Side chains at a nanobody interface with ferredoxin

A glutamate, set between a loop cysteine and the start of a helix, marks this site on ferredoxin, a small electron-transfer protein. Around it lie hydrophobic side chains and further acidic ones.

Target sequence: MVKVTIDREGCISCEACWLLCPDFFEQNPNDELSQVTKPYRLGDDPAEGDAPASQEDCVREAADQCPVTVIFVED

Starting nanobody: QLQLVESGGGLVQAGGSLRLSCTASGSTYGMGWFRQGPGKEREFVAYIRIRRGRTYYADSVKGRFTISRDNAKNTLYLQMNSLKSEDTAVYYCAAVALEGGRYRVVWGKGTRVTVSS

The predicted pose of the binder on its target:
């Protein structure tokens, strides 16, 4: 598993992450910012999650494509 | 392949105005402007969601720059007013698009803006 952290204050709601990796990322309906989906979220923190091996490639692609580089992946 | 073509860059005196344009060759989910100044990393300037038209601005440009889009021409604009020397940069258009069944962020080649005193 890899740990994923989103700097949500820096998110511009460009939609790239949840289009690329919809099982892991979603738009929060209240603030429209990127958040981790509930199955992968650490506790109740919308900014932190664990990605299993099956999601690792799309999560890394979302981080790479993020135009404001607010998605961080730690091995 | 989605293509983004920027125009409107140039030399302008401090306090002046410029309007940048970016024409997309196809459909996008959203578009925005980023810039890279001399010796600096690329930074966010402004973004517009195509659906609903919601706009976002970096703090450094709020009140001076306006992002807009002409849906009929598939063209993104950045109206830049009250320009300062620190606005000198290459300005890049970016868009979120579906290409070959895969979503990605597409970047233009950039247009240079130089603000002189």
């Amino acid at each position: 598993m890899v740990k994923v952290t989103i700097d949500r204050e820096g998110c511009i709601s460009c939609e790239a992450c949840w289009l690329l990796c919809p099982d892991f990322f979603e738009q929060n309906p209240n603030d429209e910012l990127s958040q981790v989906t509930k199955p992968y979220r650490l506790g109740d923190d919308p900014a932190e999650g664990d990605a299993p091996a099956s999601q690792e490639d799309c999560v890394r692609e979302a981080a790479d494509q993020c135009p404001v580089t607010v998605i961080f992946v730690e091995d | 392949q989605l293509q983004l073509v920027e125009s409107g860059g140039g030399l302008v005196q401090a306090g002046g105005s410029l309007r940048l344009s970016c024409t997309a060759s196809g459909s996008t989910y959203g578009m925005g402007w980023f810039r890279q100044g001399p010796g600096k990393e690329r930074e966010f300037v402004a973004y517009i969601r195509i659906r609903r038209g919601r706009t976002y601005y970096a703090d450094s440009v709020k009140g001076r720059f306006t992002i807009s889009r002409d849906n009929a021409k598939n063209t993104l604009y950045l109206q830049m007013n009250s320009l300062k020397s620190e606005d000198t940069a290459v300005y890049y258009c970016a868009a979120v698009a579906l290409e070959g069944g895969r979503y990605r962020v597409v970047w233009g080649k950039g247009t240079r803006v130089t603000v002189s005193s």

All structures and binding outcomes here are computed predictions, not measurements. Residues are numbered sequentially along each chain, without an antibody numbering scheme. Every substitution is in the binder, and each variant is built from and compared with the reference, meaning the best design so far.

Binder Arg49 forms a salt bridge with target Glu15, and binder Tyr103 rests against target Leu19 and Leu20. If we make Arg49Tyr+Tyr103Lys, do we lose affinity?

Result: Yes, predicted affinity falls. The variant has no reliable placement on the target. Removing a charge pair and bringing a charge near the leucines could both hurt, but their effects cannot be separated.

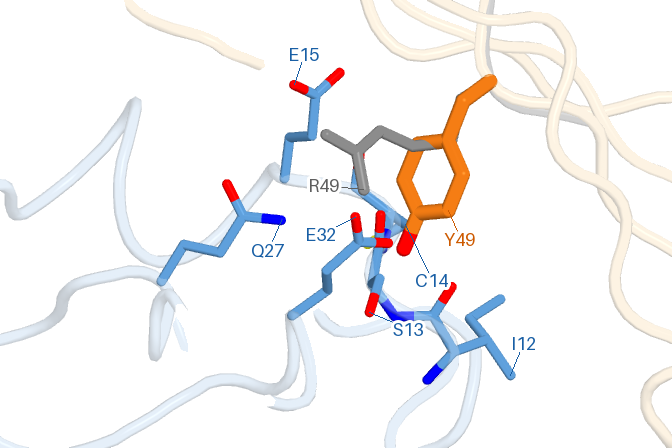
Arg49Tyr laid onto the earlier pose near target Glu15 and Glu32, with the old side chain gray, the new one orange and target residues blue. The close-ups each come from a single predicted structure, whose polar contacts are dashed; the text counts only contacts that most of the models share.

Binder Val105 lies against target Gln65 and hydrogen-bonds to it through the backbone. Is Val105Leu likely to hurt the interaction?

Result: Yes, it is predicted to hurt. No dependable bound structure emerges, though the longer side chain may fit poorly where the backbone comes so close.

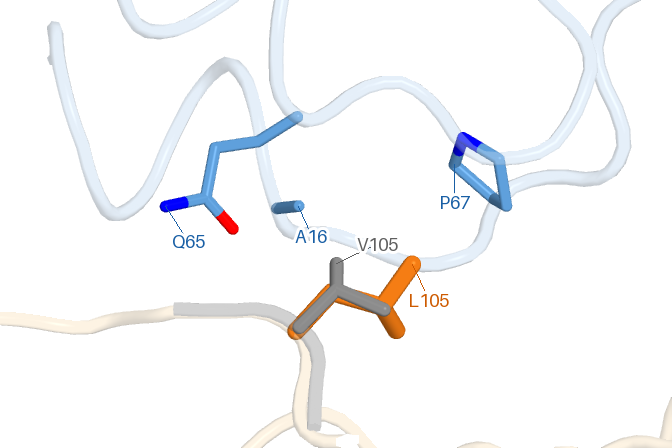
Val105Leu beside target Ala16, Gln65 and Pro67.

Binder Arg104 only grazes target Gln65. Briefly: Arg104Pro and binding?

Result: It impairs predicted binding, and the new contacts are uncertain. With so little contact to lose, the cause may be proline restricting the backbone next to binder Val105.

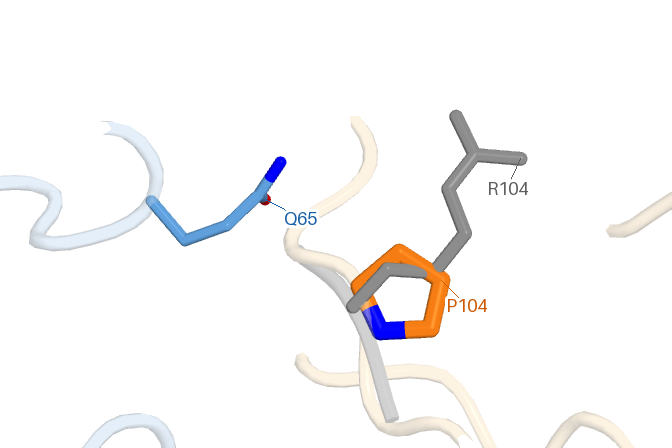
Arg104Pro beside target Gln65.

Binder Arg102 makes a salt bridge to target Glu61, while binder Tyr103 covers target Leu19 and Leu20. What would you anticipate from Arg102Tyr+Tyr103Ile?

Result: Essentially no predicted change, so the reference stays. Tyr102 finds no lasting partner, while Ile103 keeps both leucines. Binder Phe34 gains contact with target Val68, and binder Val105 with target Pro67. The salt bridge may be dispensable, or the added packing may offset its loss.

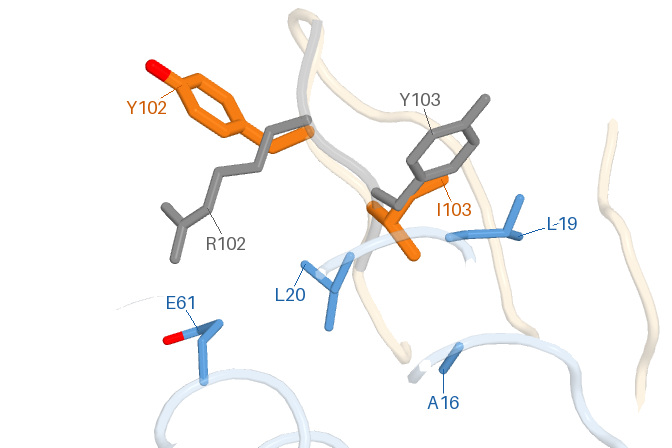
Arg102Tyr+Tyr103Ile with target Leu19, Leu20 and Glu61.

Binder Arg54 lies along target Glu32 in a salt bridge. Does the Arg54Lys variant bind more tightly or more loosely than the reference?

Result: Neither; it is predicted to bind about as well and is not kept. Lysine preserves both packing and salt bridge, suggesting that either positive side chain serves here.

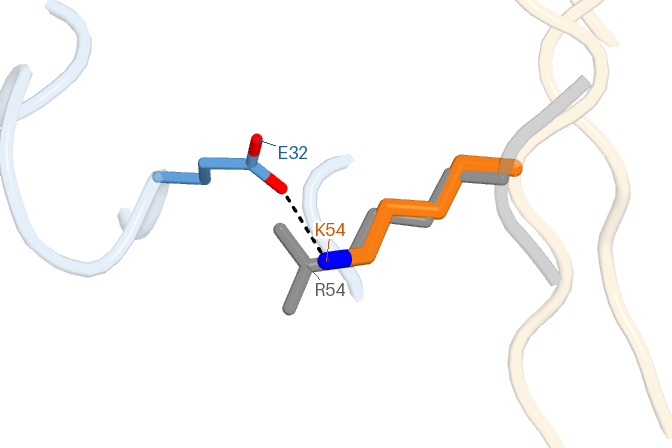
Arg54Lys beside target Glu32.

Binder Arg49 pairs with target Glu15, and binder Arg104 brushes target Gln65. True or false: Arg49Ile+Arg104Pro would favor binding.

Result: False; it is predicted to disfavor binding. The binder's position is unresolved. Since the proline already hurts alone, this says little about isoleucine.

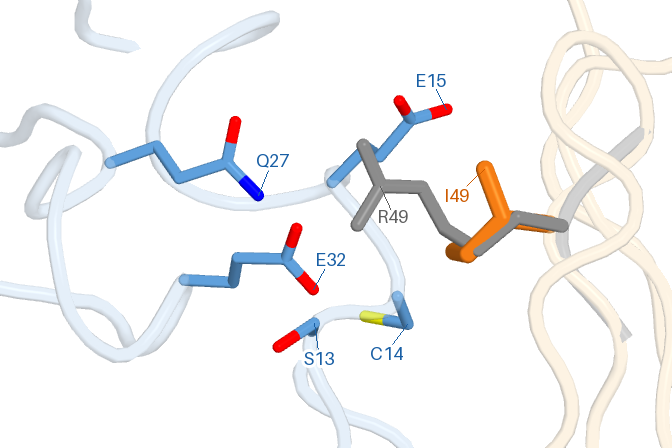
Arg49Ile near target Ser13, Glu15 and Glu32.

Binder Tyr29 leans on target Leu19. If we make Tyr29Arg, do we lose affinity?

Result: No, we gain predicted affinity, and this variant becomes the reference. Arg29 still touches Leu19 and adds a salt bridge to target Glu15, although binder Tyr103 loses target Leu20. Arginine probably suits the spot because its carbon chain can lie on the leucine while its charged tip meets the glutamate.

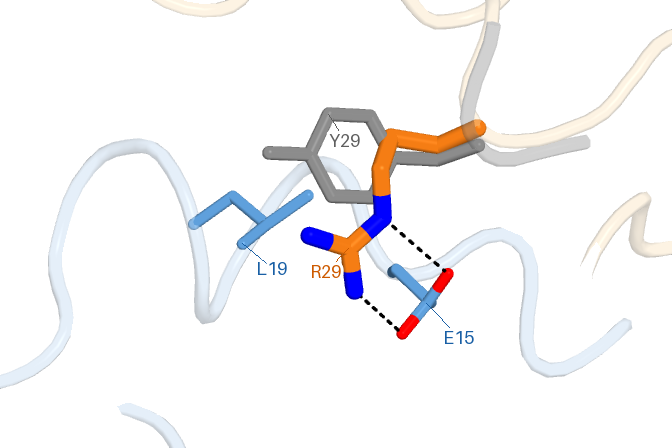
Tyr29Arg with target Glu15 and Leu19.

Binder Arg29 now touches target Glu15 and Leu19. Binder Tyr47 sits against target Ile12 and Cys14, hydrogen-bonding to the cysteine's backbone. Could you say whether Arg29Lys+Tyr47Val is likely to hurt the interaction?

Result: Yes, the predicted damage is large, and no trustworthy pose remains. Valine lacks tyrosine's reach and hydroxyl, a plausible cause, but the lysine may also contribute.

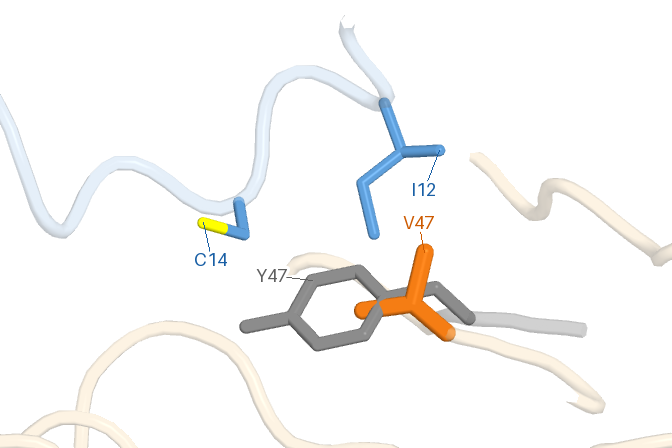
Tyr47Val with target Ile12 and Cys14.

In this reference, binder Arg49 pairs with target Glu15 and hydrogen-bonds to the side chain and backbone of target Ser13. In brief, what does Arg49Ser do to binding?

Result: It impairs modelled binding. Ser49 holds no steady contact, presumably being too short to reach these partners, and it has no charge to offer the glutamate.

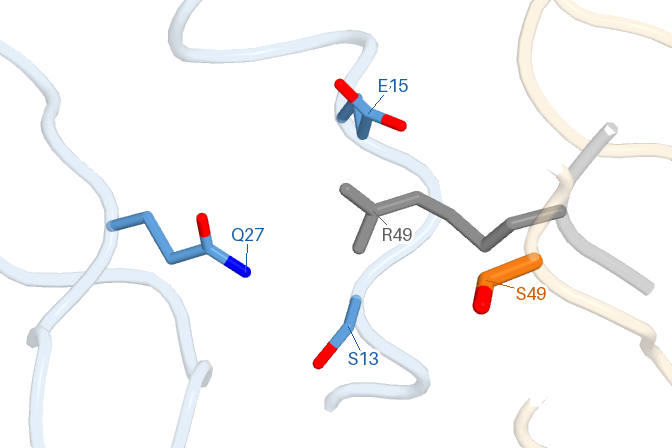
Arg49Ser near target Ser13, Glu15 and Gln27.

Take the same binder arginine, with its bonds to target Ser13 and Glu15. If you try Arg49Ile alone, what outcome do you anticipate?

Result: A predicted decline. Ile49 just skims Ser13, so hydrophobic bulk appears no replacement for arginine's long, polar reach.

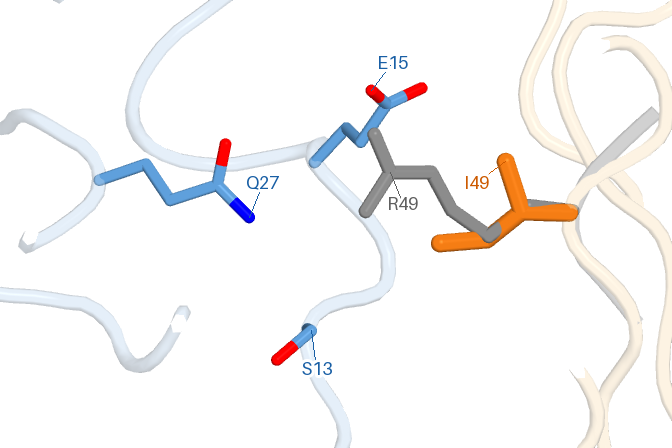
Arg49Ile near target Ser13, Glu15 and Gln27.

Binder Arg51 has no persistent contact with the target. Does Arg51Ser bind more tightly or more loosely than the reference?

Result: Neither; computed binding is about the same, and the reference stands. Ser51 also lacks a partner. An acidic target apparently does not reward every positive charge.

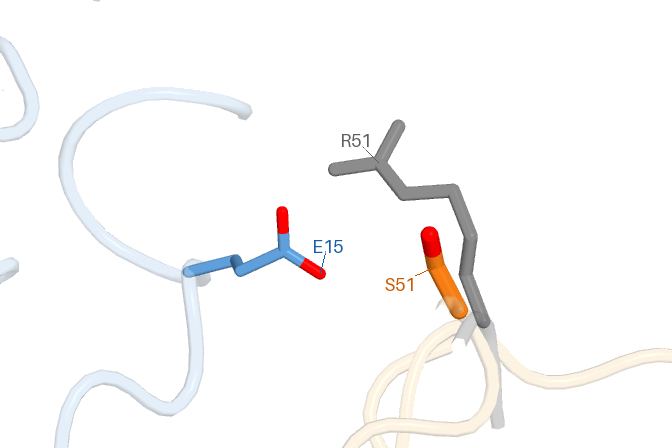
Arg51Ser with target Glu15.

Binder Val105 retains its packing and backbone hydrogen bond with target Gln65. True or false: Val105Gln would favor binding.

Result: False; it strongly disfavors predicted binding, leaving no reliable contacts to inspect. Together with the leucine variant, this suggests that the position needs a compact, nonpolar side chain.

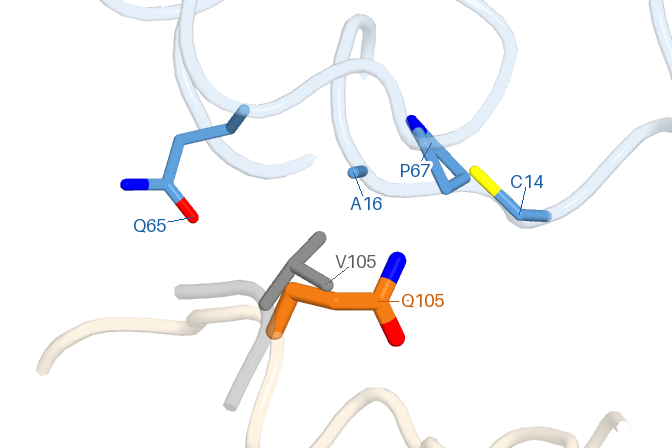
Val105Gln among target Cys14, Ala16, Gln65 and Pro67.

Binder Tyr56 rests on target Ser13, and binder Tyr103 on target Leu19. If we make Tyr56Ser+Tyr103Trp, do we lose affinity?

Result: No, predicted affinity rises, and both substitutions enter the reference. Trp103 spans target Leu19 and Leu20, while Ser56 only brushes target Ile12. Binder Arg49 loses its salt bridge to target Glu15 and its bond to the side chain of target Ser13. The larger ring may outweigh those losses, but neither substitution is tested alone.

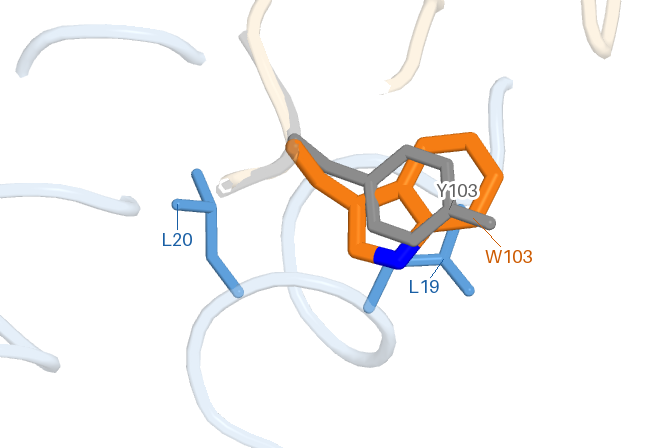
Tyr103Trp with target Leu19 and Leu20.

Binder Arg29 contacts target Leu19 and forms a salt bridge with target Glu15, while binder Arg104 scarcely reaches target Gln65. Is Arg29Leu+Arg104Asn likely to hurt the interaction?

Result: Yes, weaker binding is expected. Leu29 touches Glu15 but cannot pair with its charge, and it leaves Leu19. Binder Arg49 loses its bond to the backbone of target Ser13. Asn104 gains a hydrogen bond to Gln65, seemingly too little compensation.

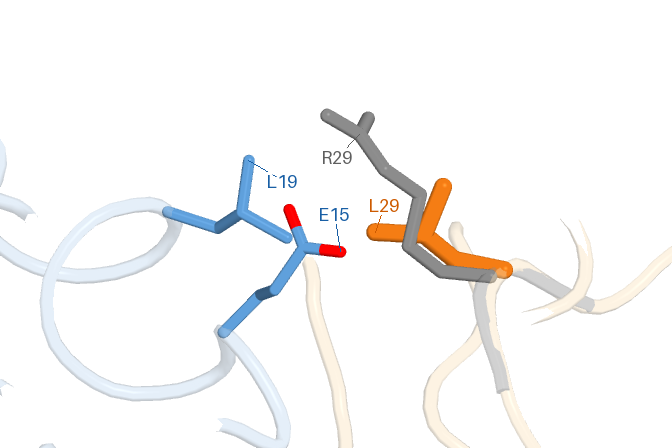
Arg29Leu with target Glu15 and Leu19.

Binder Ser56 makes only glancing contact with target Ile12. Briefly: Ser56Pro and binding?

Result: It improves predicted binding and is carried forward. Pro56 nestles against Ile12. Binder Arg54 trades its salt bridge with target Glu32 for a hydrogen bond from its own backbone, and adds bonds to target Ser13 and the backbone of target Cys11. Binder Arg49 loses its bond to the Ser13 backbone. Proline may both supply nonpolar contact and help position Arg54.

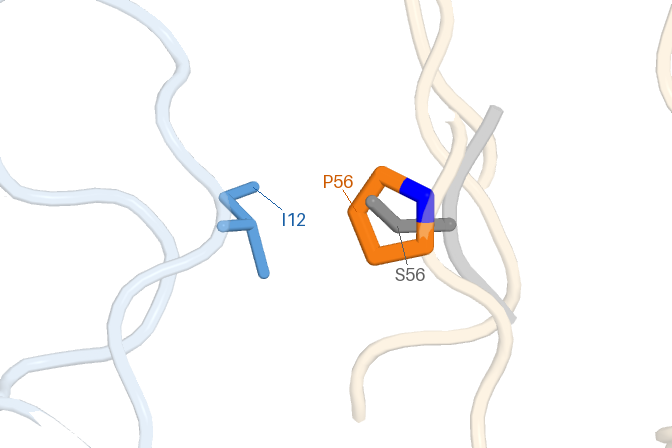
Ser56Pro beside target Ile12.

Binder Gly53 lightly touches target Glu32. What would you anticipate from Gly53Ile?

Result: A decline in predicted binding. Ile53 finds no stable partner, and binder Arg54 loses its backbone bond to Glu32 and its packing against target Glu32 and Leu33. Glycine may permit a loop shape that branched isoleucine resists.

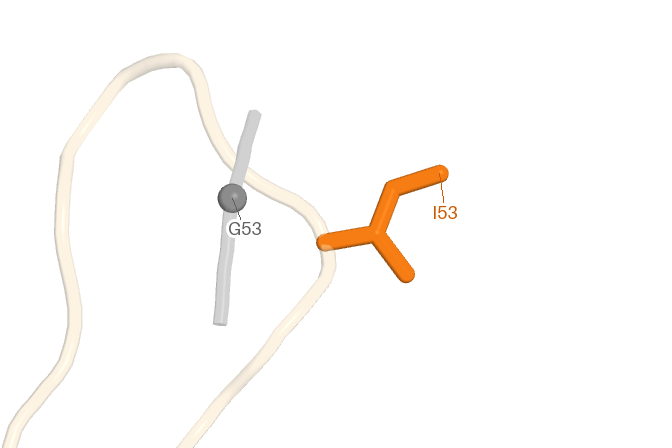
Gly53Ile, with the old binder laid onto the new pose and no target residue near enough to draw.

Binder Arg49 now forms salt bridges with target Glu15 and Glu32, and binder Trp103 covers target Leu19 and Leu20. Does Arg49Ile+Trp103Phe bind more tightly or more loosely than the reference?

Result: Far more loosely, by prediction. Ile49 lies against target Ser13 without either salt bridge, and Phe103 reaches only Leu19. Binder Arg54 also loses its backbone bond to Glu32 and its contact with target Leu33. Lost charge pairing and reduced packing probably combine, in unknown shares.

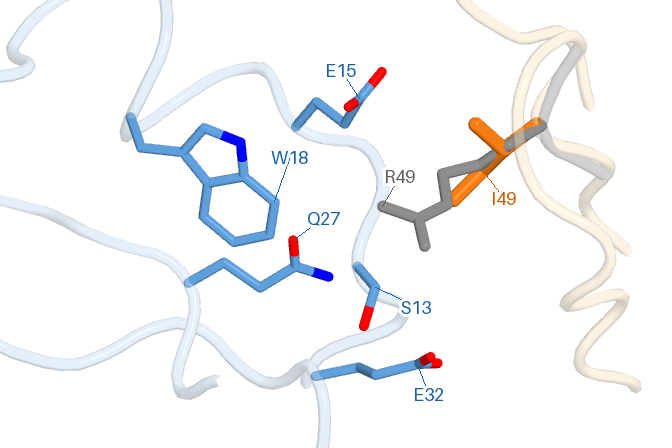
Arg49Ile near target Ser13, Glu15, Trp18 and Glu32.

The best design overall is Tyr29Arg+Tyr56Pro+Tyr103Trp, predicted to bind far better than the start, with a well-defined modelled interface.

Final sequence: QLQLVESGGGLVQAGGSLRLSCTASGSTRGMGWFRQGPGKEREFVAYIRIRRGRTPYADSVKGRFTISRDNAKNTLYLQMNSLKSEDTAVYYCAAVALEGGRWRVVWGKGTRVTVSS

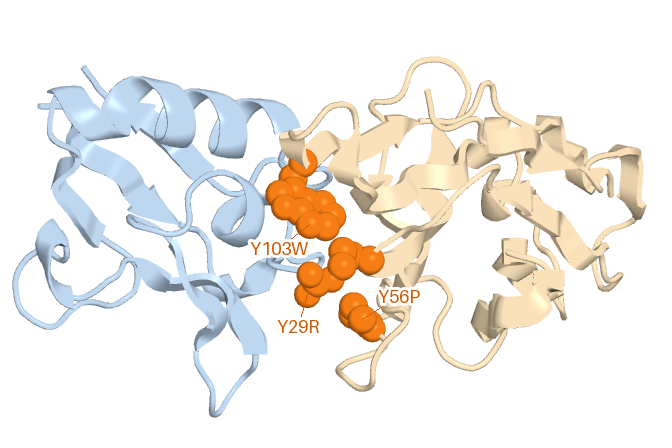
The final complex, with the target pale blue, the binder pale orange and the side chains that differ from the start as orange spheres.

The predictions favor long, positive side chains placed where they reach the target's polar loops: binder Arg29 and Arg49 at target Glu15, and binder Arg49 and Arg54 at target Glu32. Lysine serves at 54 in the starting design but is untested beside Pro56. Charge at binder position 51, and possibly 102, matters less.

They also favor fitted nonpolar contact: proline at binder position 56 against target Ile12, compact valine at 105 against target Gln65 and Pro67, and probably tryptophan at 103 across target Leu19 and Leu20. Binder Phe34, Phe44, Tyr47, Val96 and Trp107 cover the target patch of Ile12, Cys14, Ala16, Pro67 and Val68, though none is varied alone. On the binder, the predictions argue against uncharged residues at 29 or 49, longer side chains at 105, proline at 104, bulk at 53 and, less certainly, a small residue at 47.